How does a small protein grip a surface that offers an exposed strand edge, aromatic rings and a crowd of acidic side chains? It has to pair with backbone, fit around the rings and live with the charge. That is the problem posed by our target, a glutaredoxin domain-containing protein from a Candidatus Lokiarchaeota archaeon.

The target sequence: MSSFKIVTKKNCYFCDILANWLDQKGVEYKRLNYQDPDDFDDPLMENETFNNIFCDMSACVESLPIVVKNEEEFFYGELWDLRNNKINEERAMEVFEL

The starting design, a 79-residue minibinder: NPRVNRLLAEIARRLRRALGPGAEVEAEFLRFPDHYLVKIIVRDKSGHVIKSALKLKEVDEESIERIRRMGERVLRAVQ

The predicted pose of the binder on its target:
């Protein structure tokens, strides 16, 4: 059975859209706020891993939410239809095995 | 690893063809002390960004297939 986490920040519009969609679909996931010390003991919150996957020189914050599947697959951008401010339903159904 | 590098070069070529001039495509294979990381970053000419990554404990035949599937997923996302 696949496991899912979403890496988020405070006041994140697309993070909230994704979380609401997942809740409506009944998908089990763990929400991690990369700025919340209570979440730092999760192995995904190591600075090296986060920095190497989704930071560039100026803007880690702009690459959220990040979807983590089975602790090994990381996605940003492909689940969002930014032009219409909504979830790409077809892609999300595929990623989350619905 | 030459097989991974060849596969990533092929994925990058396909992405650049799909996105056309003005787009940026990076496909990288990174070695760390206890794992490997494969990263694909796409930025189209409008500035829309897709980032995808795969963390691997080892590079074997299963890993190669996982990288191939990752590339196909990103290709579908840009079309």
């Amino acid at each position: 059975m696949s496991s899912f986490k979403i890496v988020t920040k405070k006041n994140c519009y697309f993070c909230d859209i994704l979380a609401n969609w997942l809740d409506q679909k009944g998908v089990e996931y763990k929400r991690l706020n990369y700025q919340d010390p209570d979440d730092f003991d999760d192995p995904l919150m190591e600075n090296e891993t986060f920095n190497n996957i989704f930071c560039d020189m100026s803007a880690c914050v702009e690459s959220l939410p990040i979807v983590v599947k089975n602790e090994e697959e990381f996605f940003y951008g492909e689940l969002w239809d930014l032009r219409n401010n909504k979830i790409n339903e077809e892609r999300a159904m595929e990623v989350f095995e619905l | 690893n030459p097989r991974v590098n060849r596969l990533l070069a092929e994925i990058a070529r396909r992405l650049r063809r799909a996105l056309g001039p003005g787009a940026e495509v990076e496909a990288e294979f990174l070695r760390f002390p206890d794992h490997y990381l494969v990263k694909i970053i796409v930025r189209d000419k409008s500035g829309h960004v897709i980032k995808s990554a795969l963390k691997l404990k080892e590079v074997d035949e299963e890993s190669i297939e996982r990288i191939r599937r990752m590339g196909e997923r990103v290709l579908r996302a840009v079309q």

All the structures and outcomes here are computed rather than measured, so they may be mistaken.

At the start, the binder's third strand pairs with target E72, F74 and Y76. Its first two strands lie against a helical stretch around target N52, and its second helix presents arginines to target glutamates. In each round, a script edits the running best.

## Round 1: K39R and K51Y

The predicted effect of K39R and K51Y is greatly reduced engagement relative to the running best. Binder K39 starts out hydrogen-bonded to the backbone of target N52, and K51 to the backbone of F54 and to S63. The variant has no reliable placement. Bulkier groups may not fit these polar contacts, but we cannot separate the two edits.

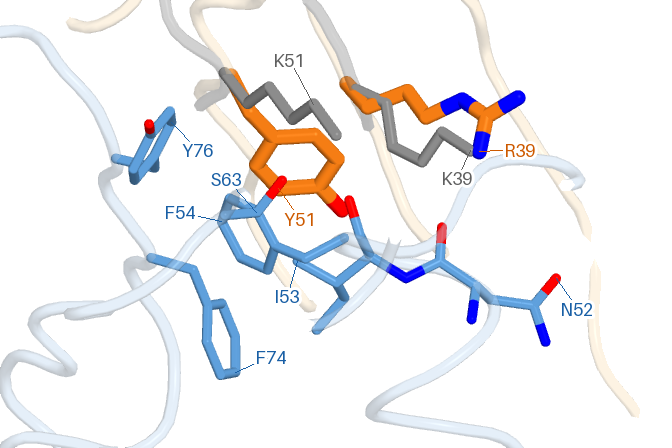
K39R and K51Y, overlaid on the earlier pose near target N52, F54 and S63, with old side chains gray, new ones orange and target residues blue. Each close-up shows one of several predicted models, with close polar atoms joined by dashes; the text counts only contacts that most of the models share.

## Round 2: R73E

R73E has the predicted consequence of much weaker binding. The arginine, on the binder's second helix, forms salt bridges with target E73 and E78 and rests on F75. With glutamate, no convincing complex emerges, probably because an acid now faces two acids.

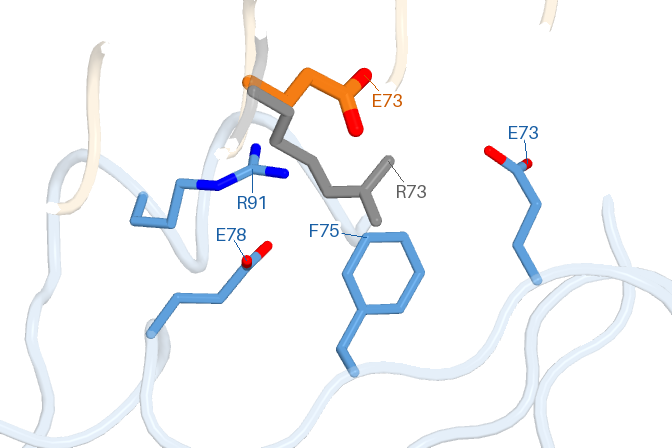
R73E beside target E73, F75, E78 and R91.

## Round 3: L37Y and I50E

With L37Y and I50E in place, modelled binding is far weaker than for the running best. Binder L37 nestles against target N52 and I53, and I50 covers G77. The variant finds no dependable position. Either a crowding ring or a new charge near target E78 could be responsible.

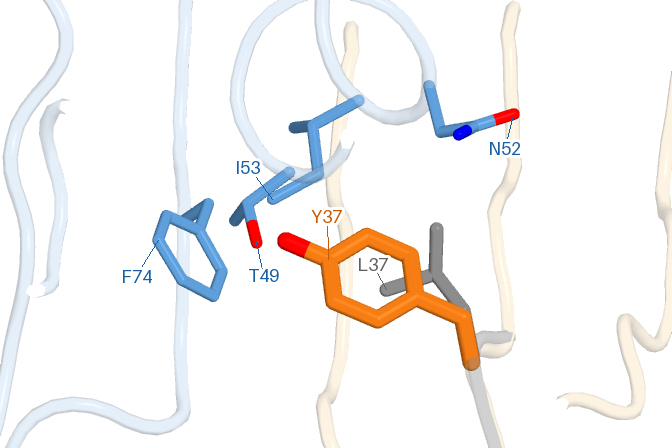
L37Y, overlaid on the earlier pose near target T49, N52 and I53.

## Round 4: D44H and K51E

Against the running best, D44H with K51E is predicted to be far weaker, with no clear way of docking. Binder D44 has no lasting contact with the target, whereas K51 has several, so suspicion falls on the lysine edit.

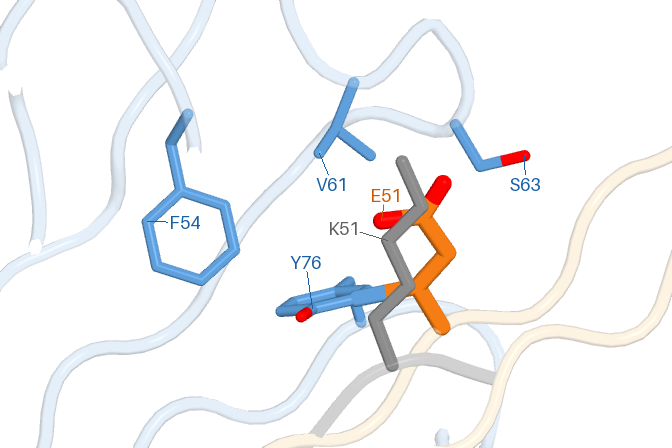
K51E among target F54, V61, S63 and Y76.

## Round 5: K51E

Under K51E alone, predicted affinity drops steeply and the binder's placement is again uncertain, so this edit is sufficient. Lysine lays its long chain along target Y76 and donates hydrogen bonds at its tip. Glutamate is shorter and cannot donate to a backbone carbonyl, which plausibly explains the loss.

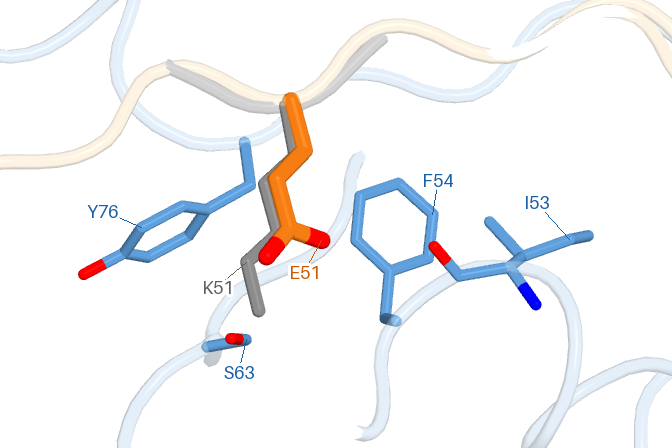
K51E, overlaid on the earlier pose near target F54, S63 and Y76.

## Round 6: L37Q, K51R, A53P and R66K

Together, L37Q, K51R, A53P and R66K sharply weaken computed binding, leaving no trustworthy arrangement. Binder A53 pairs with the backbone of target F74, and proline lacks the amide hydrogen used in strand pairing. But the edits also touch L37's packing, K51's hydrogen bonds and R66's salt bridge to target E72, so none can be singled out.

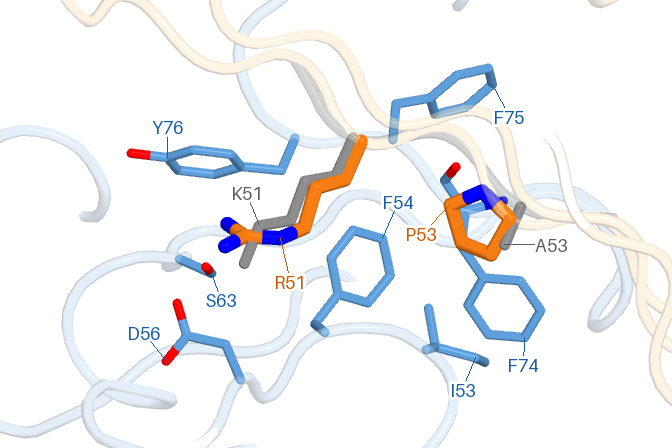
K51R and A53P, overlaid on the earlier pose near target F54, S63, F74 and Y76.

## Round 7: I50M and R73H

The effect of I50M and R73H is improved predicted engagement, and both are carried forward. Methionine extends the contact from target G77 to E78. Histidine gives up arginine's salt bridges and leans on target R91, while binder S52 gains a hydrogen bond to E78. The credit is shared, but position 73 evidently can do without arginine.

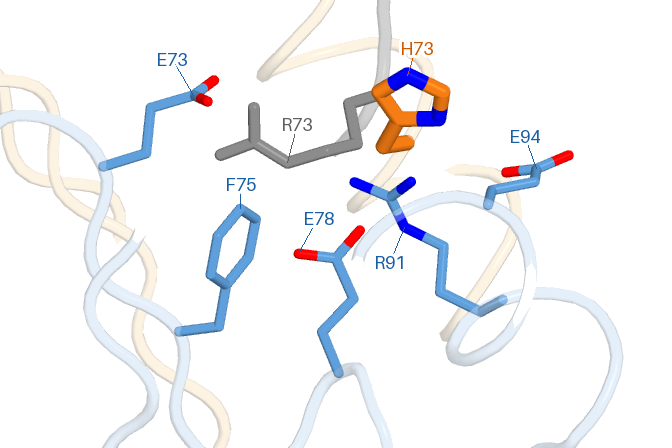
R73H with target E73, E78 and R91.

## Round 8: S52L

The modelled consequence of S52L is greatly weakened binding, with no settled placement. Leucine cannot make serine's hydrogen bond to target E78, and it may be too large for this spot in the paired strand.

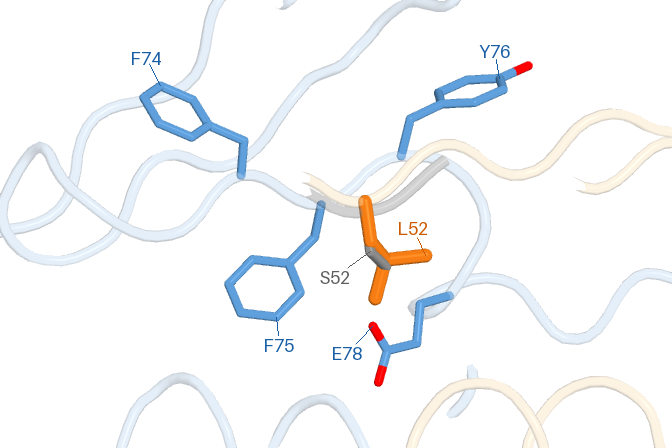
S52L, overlaid on the earlier pose near target F74, F75 and E78.

## Round 9: V49T and A53G

With V49T and A53G in place, predicted binding is stronger, and this becomes the running best. Threonine keeps valine's contact with target Y76. Glycine keeps the backbone bond to target F74 but no longer packs against it.

Elsewhere, binder H35 and L37 reach target T49, and K39 adds a hydrogen bond to N52, while contacts with target D56 and M57 disappear. Perhaps removing a methyl lets the binder reseat, though neither edit is tested alone.

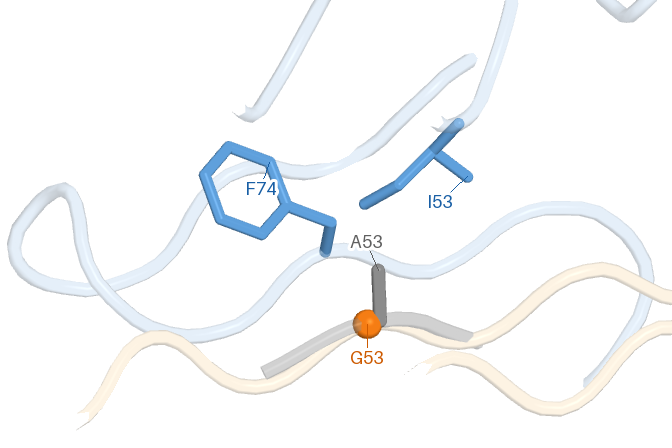
A53G next to target I53 and F74.

## Round 10: K55A

K55A is computed to be roughly equivalent to the running best, and is not kept. Alanine preserves the backbone bond and packing with target E72, and also touches target T49. This third-strand position seems to work mainly through its backbone.

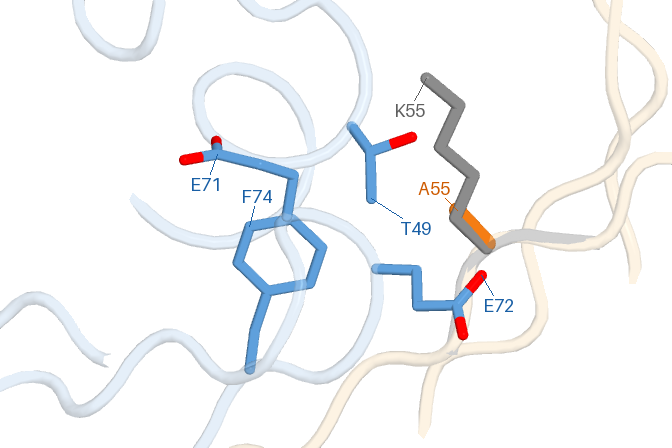
K55A near target T49, E72 and F74.

## Round 11: R31V and K55A

Under R31V and K55A, expected affinity moves downward. Binder position 55 still pairs with target E72, and neither residue at binder position 31 holds a contact with the target. The comparison with K55A alone implicates R31V in this setting, but the contacts do not say why.

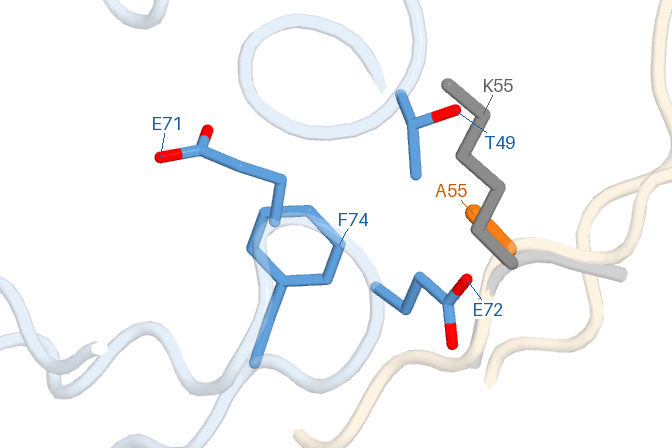
K55A with target E71, E72 and F74.

## Round 12: L30V

L30V strengthens predicted binding and joins the running best. Both leucine and valine only graze target N52. Valine suits a strand, and an unfavorable approach of binder R76 to target R91 disappears, but the contacts offer no firm explanation.

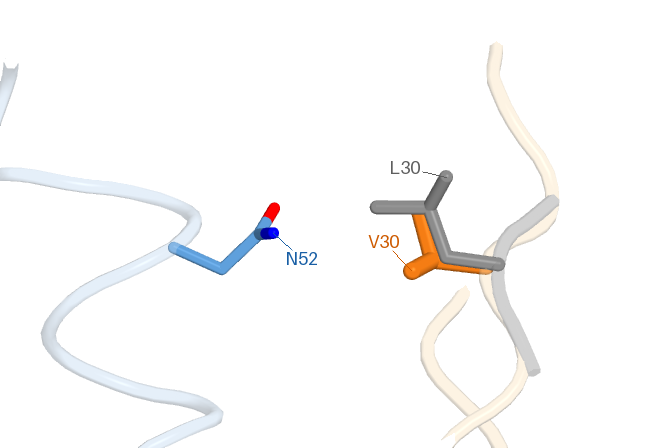
L30V beside target N52.

## Round 13: L37N and H73Y

The computed effect of L37N and H73Y is reduced engagement. Tyrosine rests on target R91 as histidine does. Asparagine hydrogen-bonds to target T49 but loses leucine's packing on N52 and I53, and binder F32 and K39 each lose a contact with N52. This suggests that one polar bond is a poor trade for leucine's coverage, although the tyrosine may contribute.

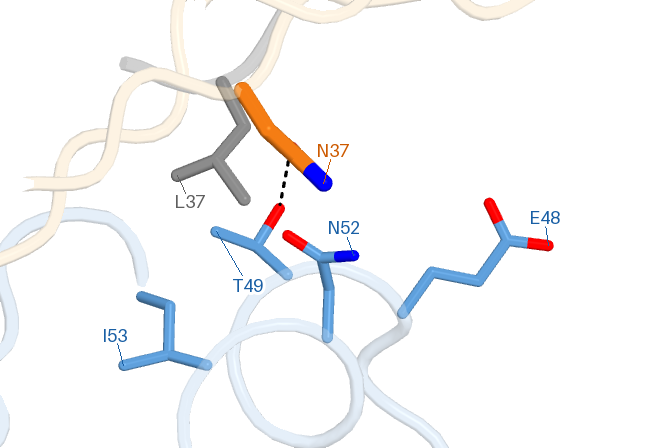
L37N facing target T49, N52 and I53.

## Round 14: P2M and K55A

The predicted consequence of P2M and K55A is essentially preserved binding, and the running best stands. Binder position 2, in the first helix, makes no regular target contact either way, and alanine at 55 again maintains the pairing with target E72.

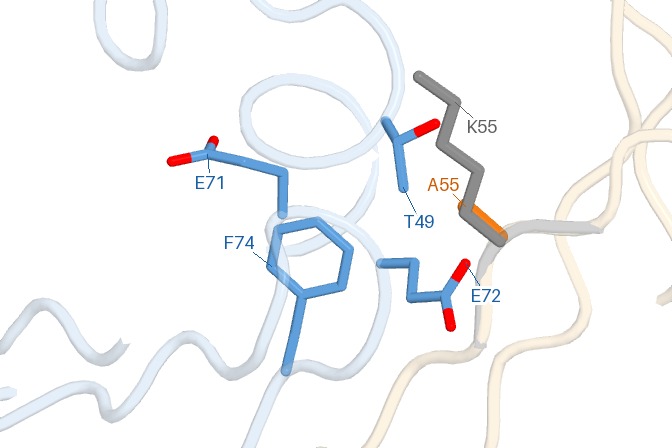
K55A alongside target T49, E71 and E72.

## Round 15: P2M, R31V, H48N and M70Q

With P2M, R31V, H48N and M70Q in place, modelled binding is stronger, and all four are carried forward. Only binder position 48 steadily touches the target, with asparagine lying against L82 as histidine does. Binder S52 loses its hydrogen bond to target E78, so the contacts leave the gain unexplained. Notice that R31V fares differently in different company.

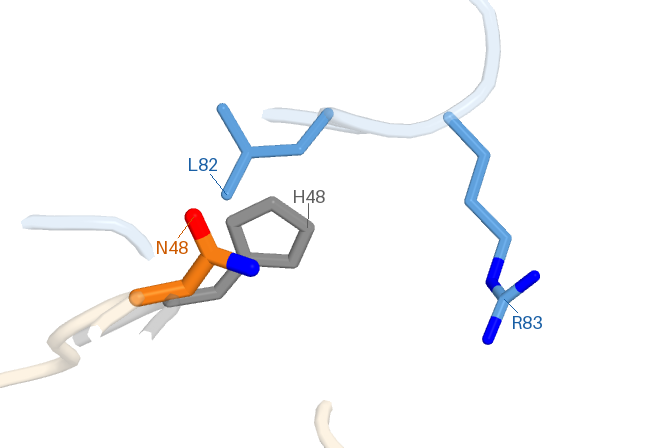
H48N near target L82 and R83.

## Round 16: G53V

Compared with the running best, G53V is predicted to be far weaker, with no credible bound position. Glycine pairs with the backbone of target F74. Since alanine also fits here, the likely trouble is that valine's branched side chain pushes the strands apart.

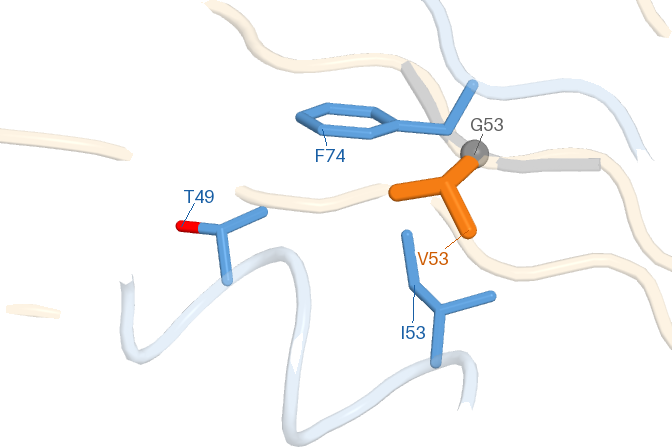
G53V, overlaid on the earlier pose near target T49, I53 and F74.

## Round 17: L37V, K39M, I41V and V74F

Under L37V, K39M, I41V and V74F, computed affinity falls a long way. Valine at 37 no longer reaches target N52, methionine at 39 forfeits both hydrogen bonds to it, and binder F32 loses it too. Position 41 gives up a faint contact with target I53, while 74 still only brushes E78. Releasing N52 is a plausible cause, uncompensated by new bonds from binder Q70 to target E78 and R91.

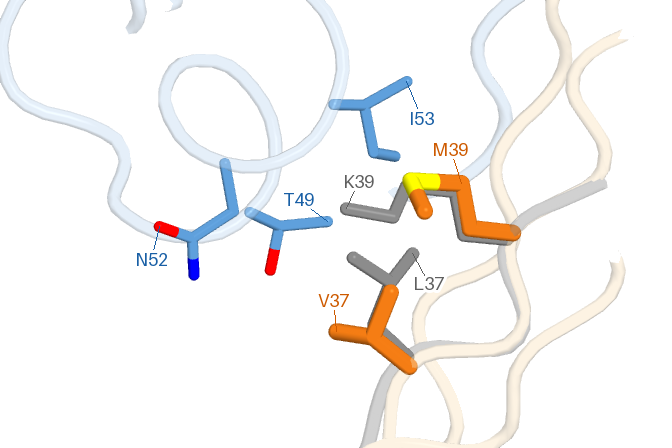
L37V and K39M opposite target T49, N52 and I53.

## Round 18: S52V and R66N

S52V and R66N greatly weaken predicted binding. Valine presses on target F75, where serine only skims F74 and E78. Asparagine swaps the salt bridge to target E72 for a hydrogen bond to E73, and binder R76 loses its bridge to target E94. Crowding at 52 would agree with the leucine result, but the lost charge pairs could matter as much.

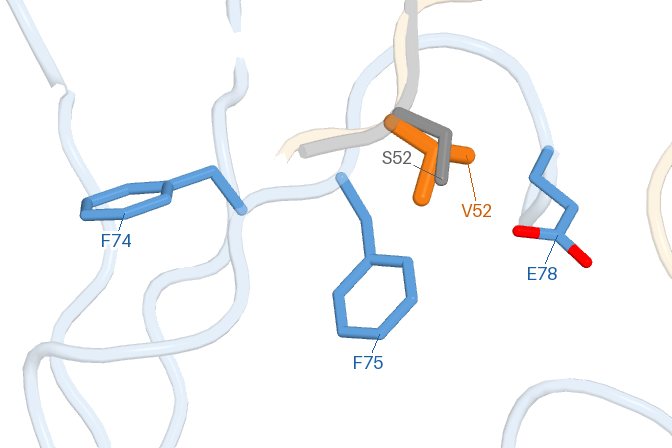
S52V near target F74, F75 and E78.

## What this target wants

The best design overall comes from round 15, and is predicted to bind far better than the start, with a confidently modelled interface.

Its sequence: NMRVNRLLAEIARRLRRALGPGAEVEAEFVVFPDHYLVKIIVRDKSGNTMKSGLKLKEVDEESIERIRRQGEHVLRAVQ

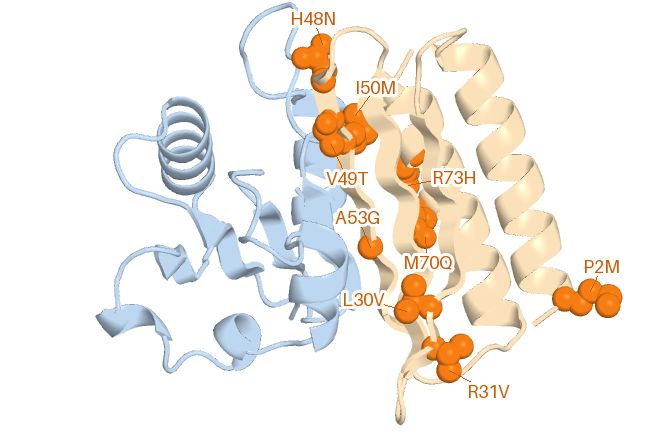
The final complex, with the target pale blue, the binder pale orange and side chains that differ from the start as orange spheres.

The predictions favor a strand whose positions 51, 53 and 55 pair with the backbone of target Y76, F74 and E72. They favor lysine at binder 51, reaching target S63, and small residues at 52 and 53, here serine and glycine. Position 55 accepts lysine or alanine.

Against the target's helical stretch, they favor leucine at binder 37 and a hydrogen-bonding lysine at 39, with F32 helping to enclose target N52. On the other flank, the favored design places methionine at 50 over target G77 and E78, histidine at 73 against R91, and arginines at 66 and 76 against E72 and E94. These preferences come largely from combined edits or retained contacts, so they are less certain.

The clearest things to avoid, by these predictions, are glutamate at binder 51 or 73 and larger aliphatic side chains at 52 or 53, where the target appears to leave little room.